Student: What is the target?

Tutor: It is a truncated pallidipin-like lipocalin from Triatoma, possibly a single domain of the protein.

Student: These are the sequences.

Target: MEKNECQRYGSMVNFDPNRFFEGDWSLTYSTKSARVTESTINRDYLITMQDGTINVTYGYNENGCGNHYDVHCNGTQNSKWSSEFNFDCHLHNERQEKTVTHINAYFIATDYDNYCVVYRCVKDDDDKFIEDNLFILFRPNKTDESYANTLVEHYGLKMEEFITRKNTTCPNSVGAEKKENVREGEEGAQEEEEGNGVQKEEEDEEEEEDEDEDLGTEA

Starting minibinder: MLEGKYPMTGEERREVERALEELGAKSLRALVFKDLLAQAETKEQFEFVYEEMREILEEQRARQ

This is the structural model for those sequences.
Amino acid sequence: MEKNECQRYGSMVNFDPNRFFEGDWSLTYSTKSARVTESTINRDYLITMQDGTINVTYGYNENGCGNHYDVHCNGTQNSKWSSEFNFDCHLHNERQEKTVTHINAYFIATDYDNYCVVYRCVKDDDDKFIEDNLFILFRPNKTDESYANTLVEHYGLKMEEFITRKNTTCPNSVGAEKKENVREGEEGAQEEEEGNGVQKEEEDEEEEEDEDEDLGTEA
Amino acid sequence: MLEGKYPMTGEERREVERALEELGAKSLRALVFKDLLAQAETKEQFEFVYEEMREILEEQRARQ
């Protein structure tokens, strides 16, 4: 956002992680950055908490429906009273290896049940800055454009500076490759507009790995 | 000038106003801290927020 380095913000006092991280959040508005763009902003965060560690899973597509990324993060609260959290995230896409990033997040405002404003900053394993963003999240099916406009104006910003979550015609790629893993309907597959066919999925694919998985022998 | 749940003393108010100006009046960070200060209800919450502001200001000066 400003100088290609992470910024510190104030965090809410008395933030209640048990309320906040119960249930899921959807990214709906964000400032633009290297990895958050009009094609990658459709992110739905699936959240669980185990023993004080927050686990977040989500995916997004890059370049329209082309490159799908799956992300899994584990986070912990930075100090007991604060809403500053640190997440270690592993990104995996179907064509490449995994990448590790580290995210520092300040949950600046939330009512727990509807919206949240968060500043997040992402660095790689060498502590090198990758990007930062101001996000506005809403609970699933709670997106409220009028309220989002109010939040943006309250912070002295203009909605034109934000990328907004838009209707995409991609099926979230969930049914396209995670066929089995998305049994949960998370892929609400808006709908599959075959129009963007995969004209060239001729890439590589015999290596499918069907060979042997053998996992039944160990457990 | 700032209206909040914790009743700041006159000196606390002056220090906060100066810190907000130094952060950049109308900047995103200053507006965020104004909200947090307004929502702090106890002296300890106020001091937590204010200390975060002071740490940030120190970092800004070290960068210049």

Where is the site?

Tutor: Mainly along the target's loop from E5 to N14, with W81 on another loop, I108 and L134 on strands, and H154 and Y155 on a helix. The binder faces it with helices 2 and 3. All structures and binding effects here are computed, so however plausible, they remain unmeasured predictions.

Student: The first round is D35A. The binder's D35, on helix 2, hydrogen-bonds to the target's H154 and Y155. What happens?

Tutor: The calculation disfavors it. Alanine still touches H154 but cannot hydrogen-bond through its side chain, which probably explains the loss.

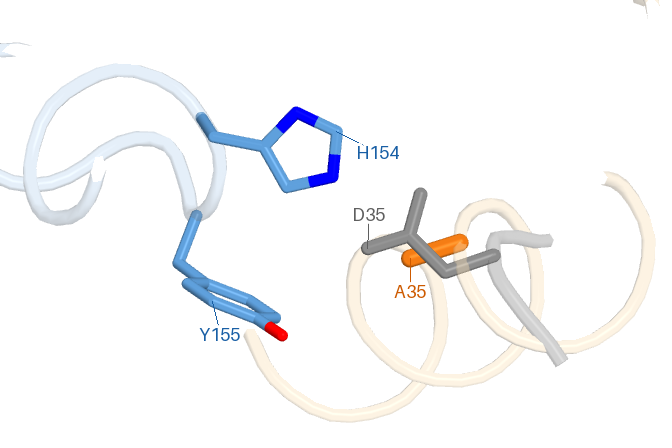
D35A beside target H154 and Y155, with the old side chain gray, the new one orange and target residues blue. Only one of the repeated predictions is pictured each time, with dashes for its possible hydrogen bonds; some don't hold up in repeat predictions, and the text doesn't count them.

Student: And D35E, lengthening that same acid?

Tutor: This is disfavored too. Glutamate bonds to H154 but not Y155, and the binder's E52 loses a hydrogen bond to target S11. Aspartate's shorter reach seems to fit better.

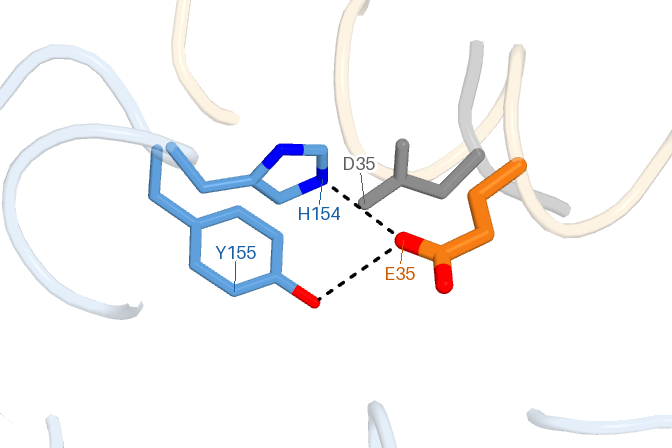
D35E with target H154 and Y155.

Student: The binder's L28, on helix 2, rests against target Y9, L134 and Y155. What about L28K?

Tutor: It is strongly disfavored. No reliable bound arrangement emerges, so there are no contacts to read. Presumably this hydrophobic patch cannot compensate for burying a charge.

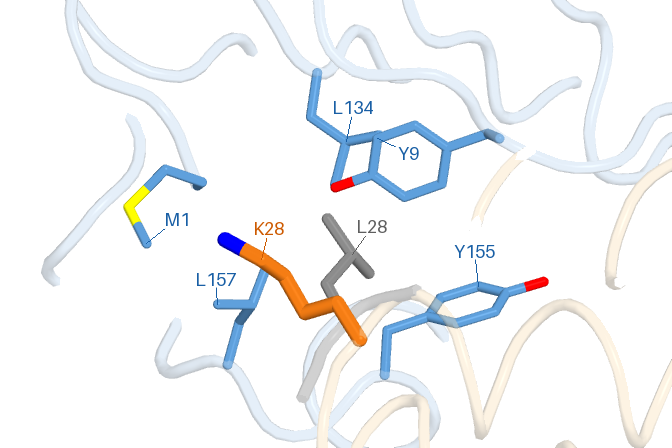
L28K with target Y9, L134, Y155 and L157.

Student: Next door, R29 hydrogen-bonds to the backbone of target R8 and lies against Y9. How does R29M fare?

Tutor: The calculation is indifferent, so the start remains the running best. Methionine keeps the Y9 contact, while the backbone bond goes, as does the bond from binder E52 to S11. Arginine apparently offers little net advantage here.

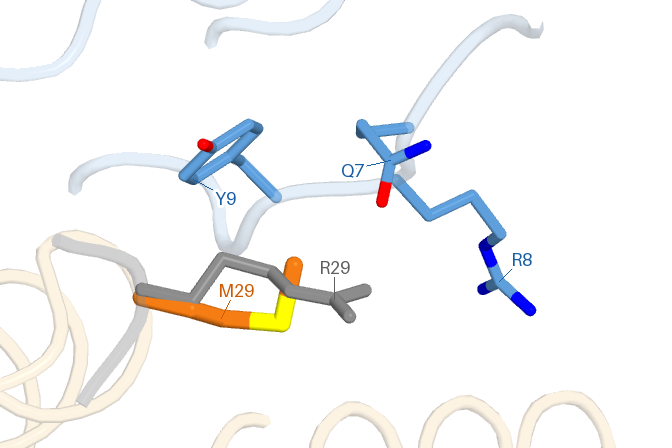
R29M with target Q7, R8 and Y9.

Student: L28M/E52D changes the leucine on that patch and a helix 3 glutamate that touches target G10 and hydrogen-bonds to S11. What results?

Tutor: The pair comes out neutral. M28 keeps leucine's partners and adds target L157, while D52 trades G10 and S11 for a salt bridge with R8. The binder's V32 and F33 lose touch with Y9. Gains and losses may cancel.

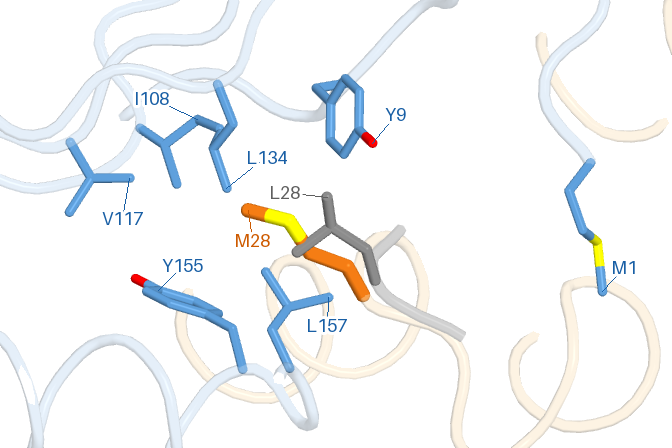
L28M with target Y9, L134, Y155 and L157.

Student: E55, on helix 3, forms a salt bridge with target R8. What does E55A do?

Tutor: It makes little difference to the calculation. Alanine hardly reaches R8, so the bridge looks dispensable, as solvent-exposed ion pairs often are.

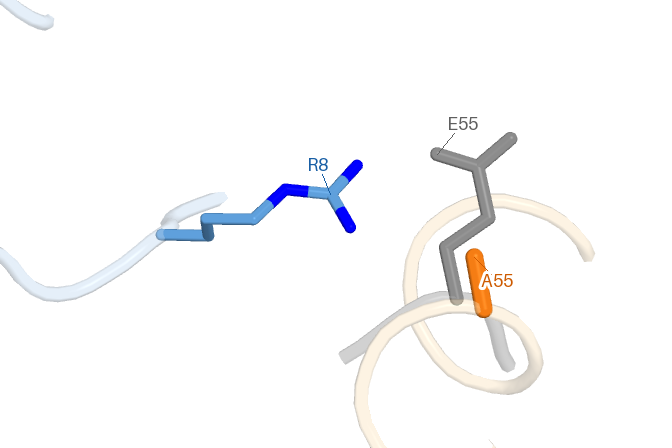
E55A with target R8.

Student: R29N/F48Y alters the arginine at target R8 and Y9, plus a helix 3 phenylalanine nestled against V13 and W81. How does it compare?

Tutor: It is favored by the calculation and becomes the running best. N29 stays against Y9 and hydrogen-bonds to the backbone of R8 and G10, while Y48 keeps its neighbors and adds S82. Binder V32 gains G10, though it and F33 leave Y9. Either substitution could be responsible, through a short amide suiting the loop backbone or a ring reaching farther.

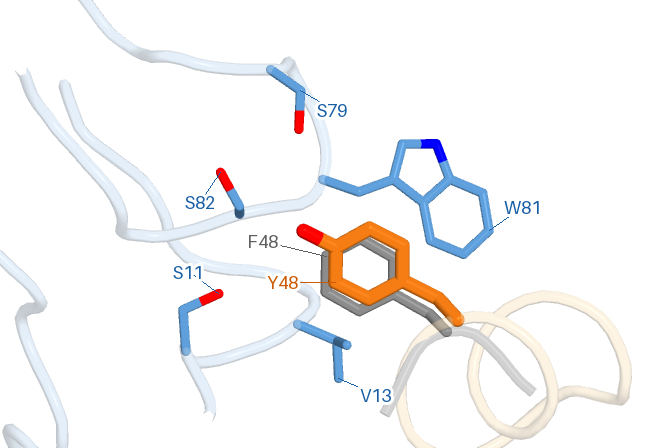
F48Y with target V13, W81 and S82.

Student: On that design, V32 in helix 2 touches target G10, I108 and Y155, and E55 pairs with R8. What about V32I/E55L?

Tutor: The calculation favors this pair, and both are carried forward. I32 adds Y9, while L55 scarcely meets R8, which now pairs with binder E52. L28 loses L134. Isoleucine's extra carbon may fill space beside Y9, but its share of the gain is not isolated.

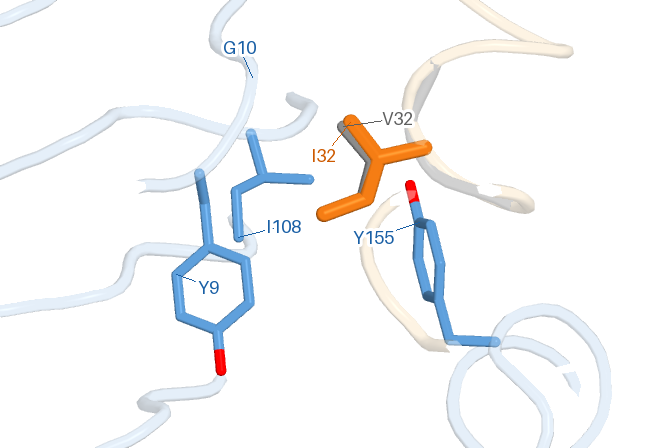
V32I with target Y9, G10, I108 and Y155.

Student: N29D/E52R replaces the amide bonded to the target backbone and the acid paired with R8. What is predicted?

Tutor: It is disfavored. D29 touches Y9 but loses the backbone bonds. R52 gains a salt bridge with target E84, a bond to the Y9 backbone and contact with W81, yet sits close to the positive R8. That repulsion, the lost bonds or both could outweigh the gains.

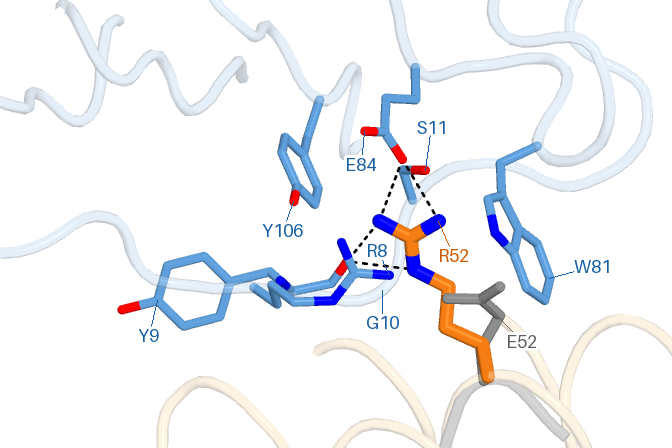
E52R with target R8, Y9, W81 and E84.

Student: What about N29A alone, replacing the residue bonded to target R8 and G10?

Tutor: The calculation disfavors that. Only the Y9 contact survives, suggesting that asparagine's hydrogen bonds matter. Methionine did without them at no cost, but it was longer and was compared with arginine in an earlier design.

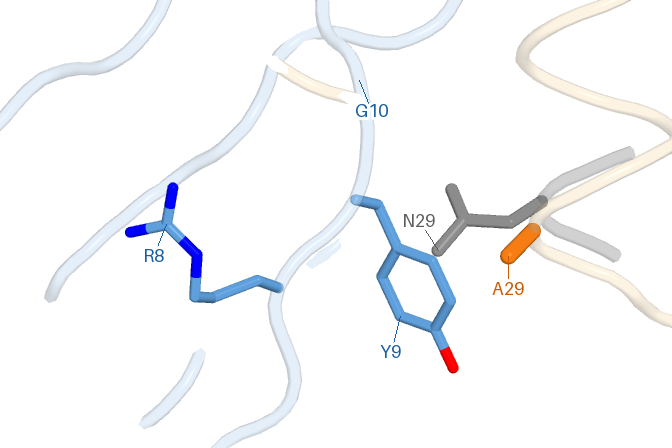
N29A with target R8, Y9 and G10.

Student: L28 now touches target Y9 and Y155, and I32 touches those plus G10 and I108. How does L28E/I32L do?

Tutor: It is heavily disfavored, and the complex cannot be modelled with confidence. Given L28K, a charge on the hydrophobic patch is the likelier cause, though leucine's different branching at 32 may contribute.

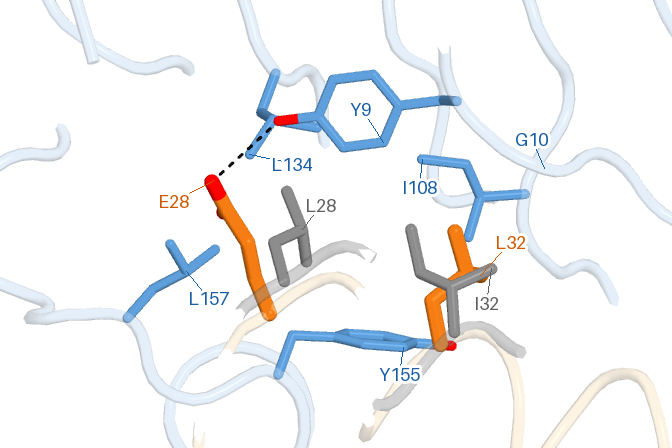
L28E/I32L with target Y9, I108, L134 and Y155.

Student: I32V/R63Q shortens that isoleucine and replaces a helix 3 arginine salt-bridged to target E5. What follows?

Tutor: This pair is disfavored by the calculation. V32 loses Y9, and Q63 makes only an uncharged side chain's hydrogen bond to E5. Looser packing and the lost ion pair are both plausible causes.

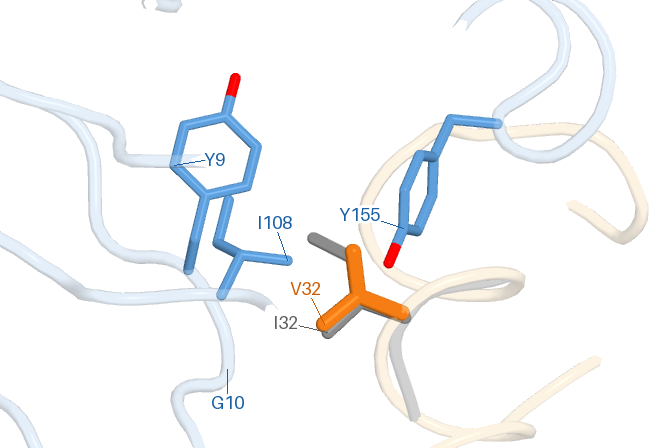
I32V with target Y9, G10, I108 and Y155.

Student: The binder's E44, on helix 3, leans on target W81. And E44A?

Tutor: The outcome is essentially unchanged. Alanine still touches W81, so the acid probably adds little.

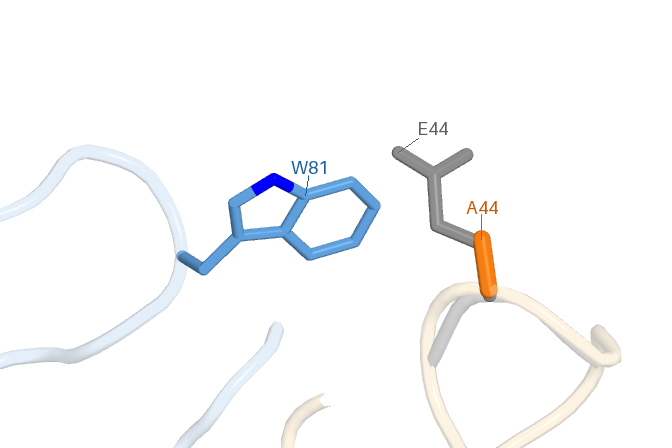
E44A with target W81.

Student: What if R63, paired with target E5, gets the substitution R63K?

Tutor: The calculation has no real preference. Lysine keeps the salt bridge, suggesting that either positive side chain serves.

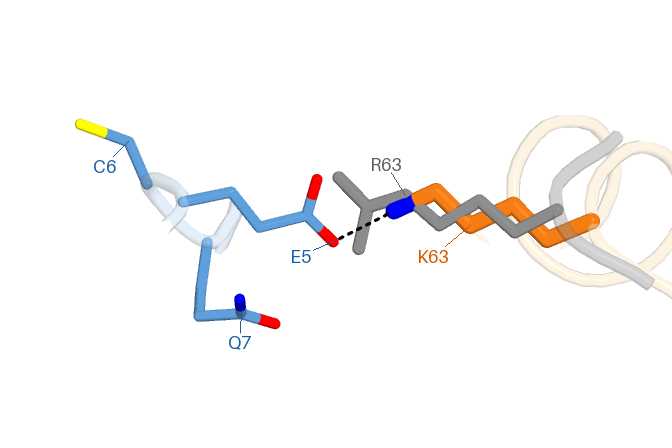
R63K with target E5, C6 and Q7.

Student: Returning to the glutamate against target W81, what about E44Q?

Tutor: That is neutral as well. Glutamine only grazes W81, so this position appears peripheral.

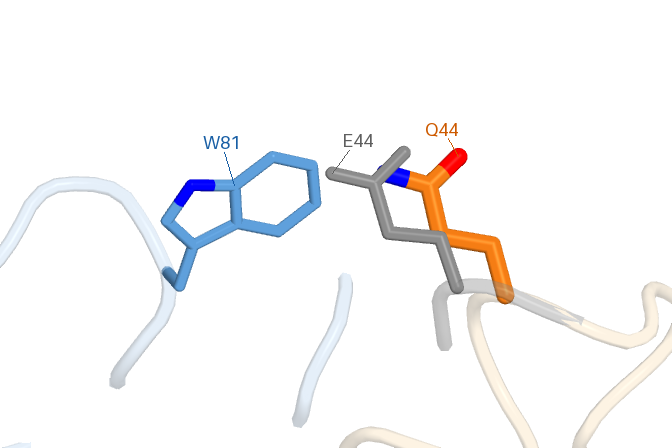
E44Q with target W81.

Student: And L28M by itself, where leucine meets target Y9 and Y155?

Tutor: It is neither favored nor disfavored, and leucine stays. Methionine also reaches L134 and L157, but the added contacts bring no clear benefit. Being hydrophobic and about this size seems sufficient.

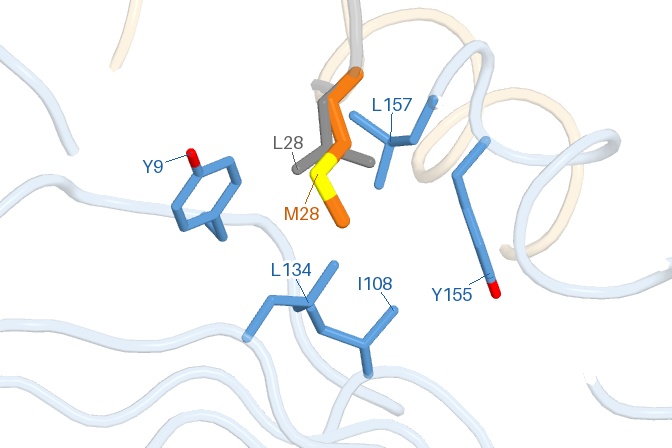
L28M with target Y9, L134, Y155 and L157.

Student: L36, on helix 2, lies over target G10 and S11. What does L36Y do?

Tutor: The calculation favors it, making a new running best. Tyrosine covers G10, S11 and M12 and hydrogen-bonds to the backbone of G10, M12 and I108. Nearby, binder Y48 bonds to the M12 backbone, and E51 pairs with target K80. The ring likely supplies packing while its hydroxyl satisfies backbone groups that leucine's side chain cannot.

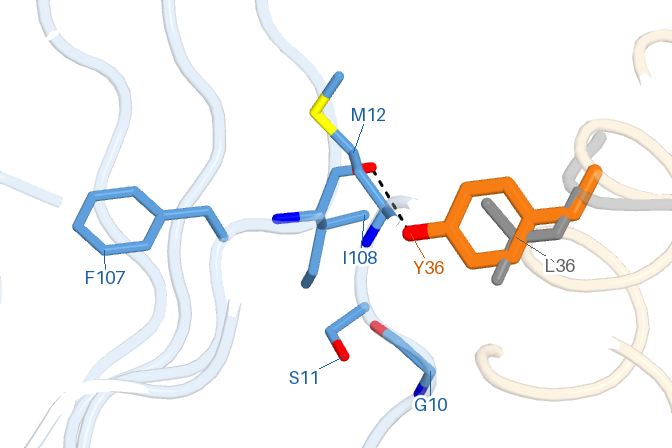
L36Y with target G10, S11, M12 and I108.

Student: E52 now pairs with target R8, touches G10 and W81, and hydrogen-bonds to S11. How about E52Q?

Tutor: It comes out about level and is not kept. Glutamine retains W81 and the S11 backbone bond but loses the salt bridge, and binder Y36 loses its bond to M12. The negative charge seems optional.

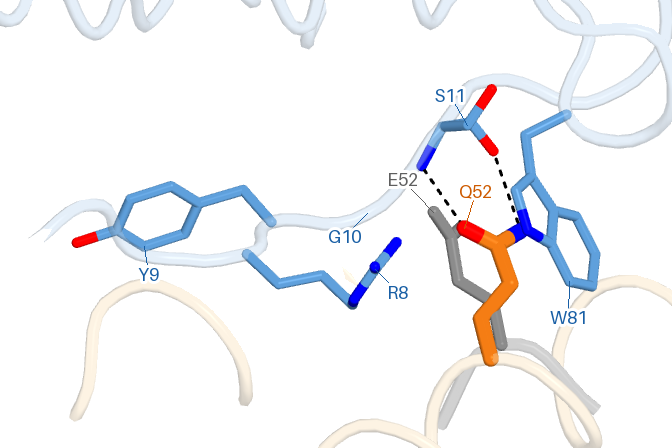
E52Q with target R8, S11 and W81.

Student: Which design is best overall?

Tutor: The one carrying R29N/V32I/L36Y/F48Y/E55L. The calculation strongly favors it over the start and models its interface confidently.

Final design: MLEGKYPMTGEERREVERALEELGAKSLNALIFKDYLAQAETKEQFEYVYEEMRLILEEQRARQ

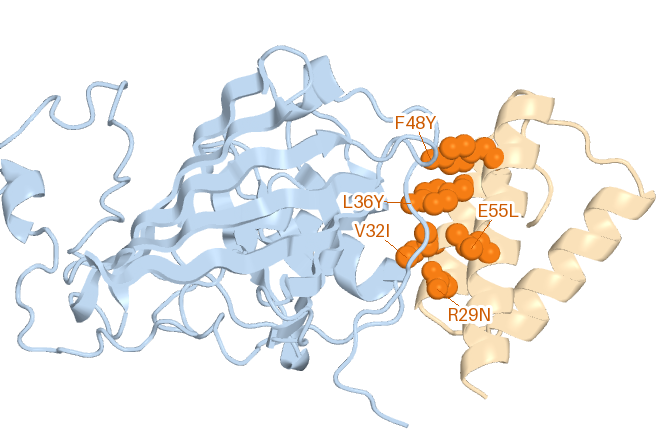
The final complex, with the target pale blue, the binder pale orange and side chains that differ from the start as orange spheres.

Student: So what does this target want from a binder?

Tutor: The predictions favor a hydrophobic center on helix 2, with leucine or methionine at 28 and probably isoleucine at 32, against the target's Y9, I108 and Y155. Around it they favor well-placed hydrogen bonds: asparagine at 29 and tyrosine at 36 for the loop backbone, and aspartate at 35 for H154.

On helix 3, the favored design has tyrosine at 48 against target V13 and W81, though that substitution is never tested alone. Glutamate or glutamine serves at 52, and arginine or lysine at 63 near E5, while 44 and 55 look tolerant.

Above all, the predictions argue against a charge at 28. They also disfavor alanine at 29, alanine or glutamate at 35, and, less certainly, aspartate at 29 or a positive residue at 52 beside the target's R8.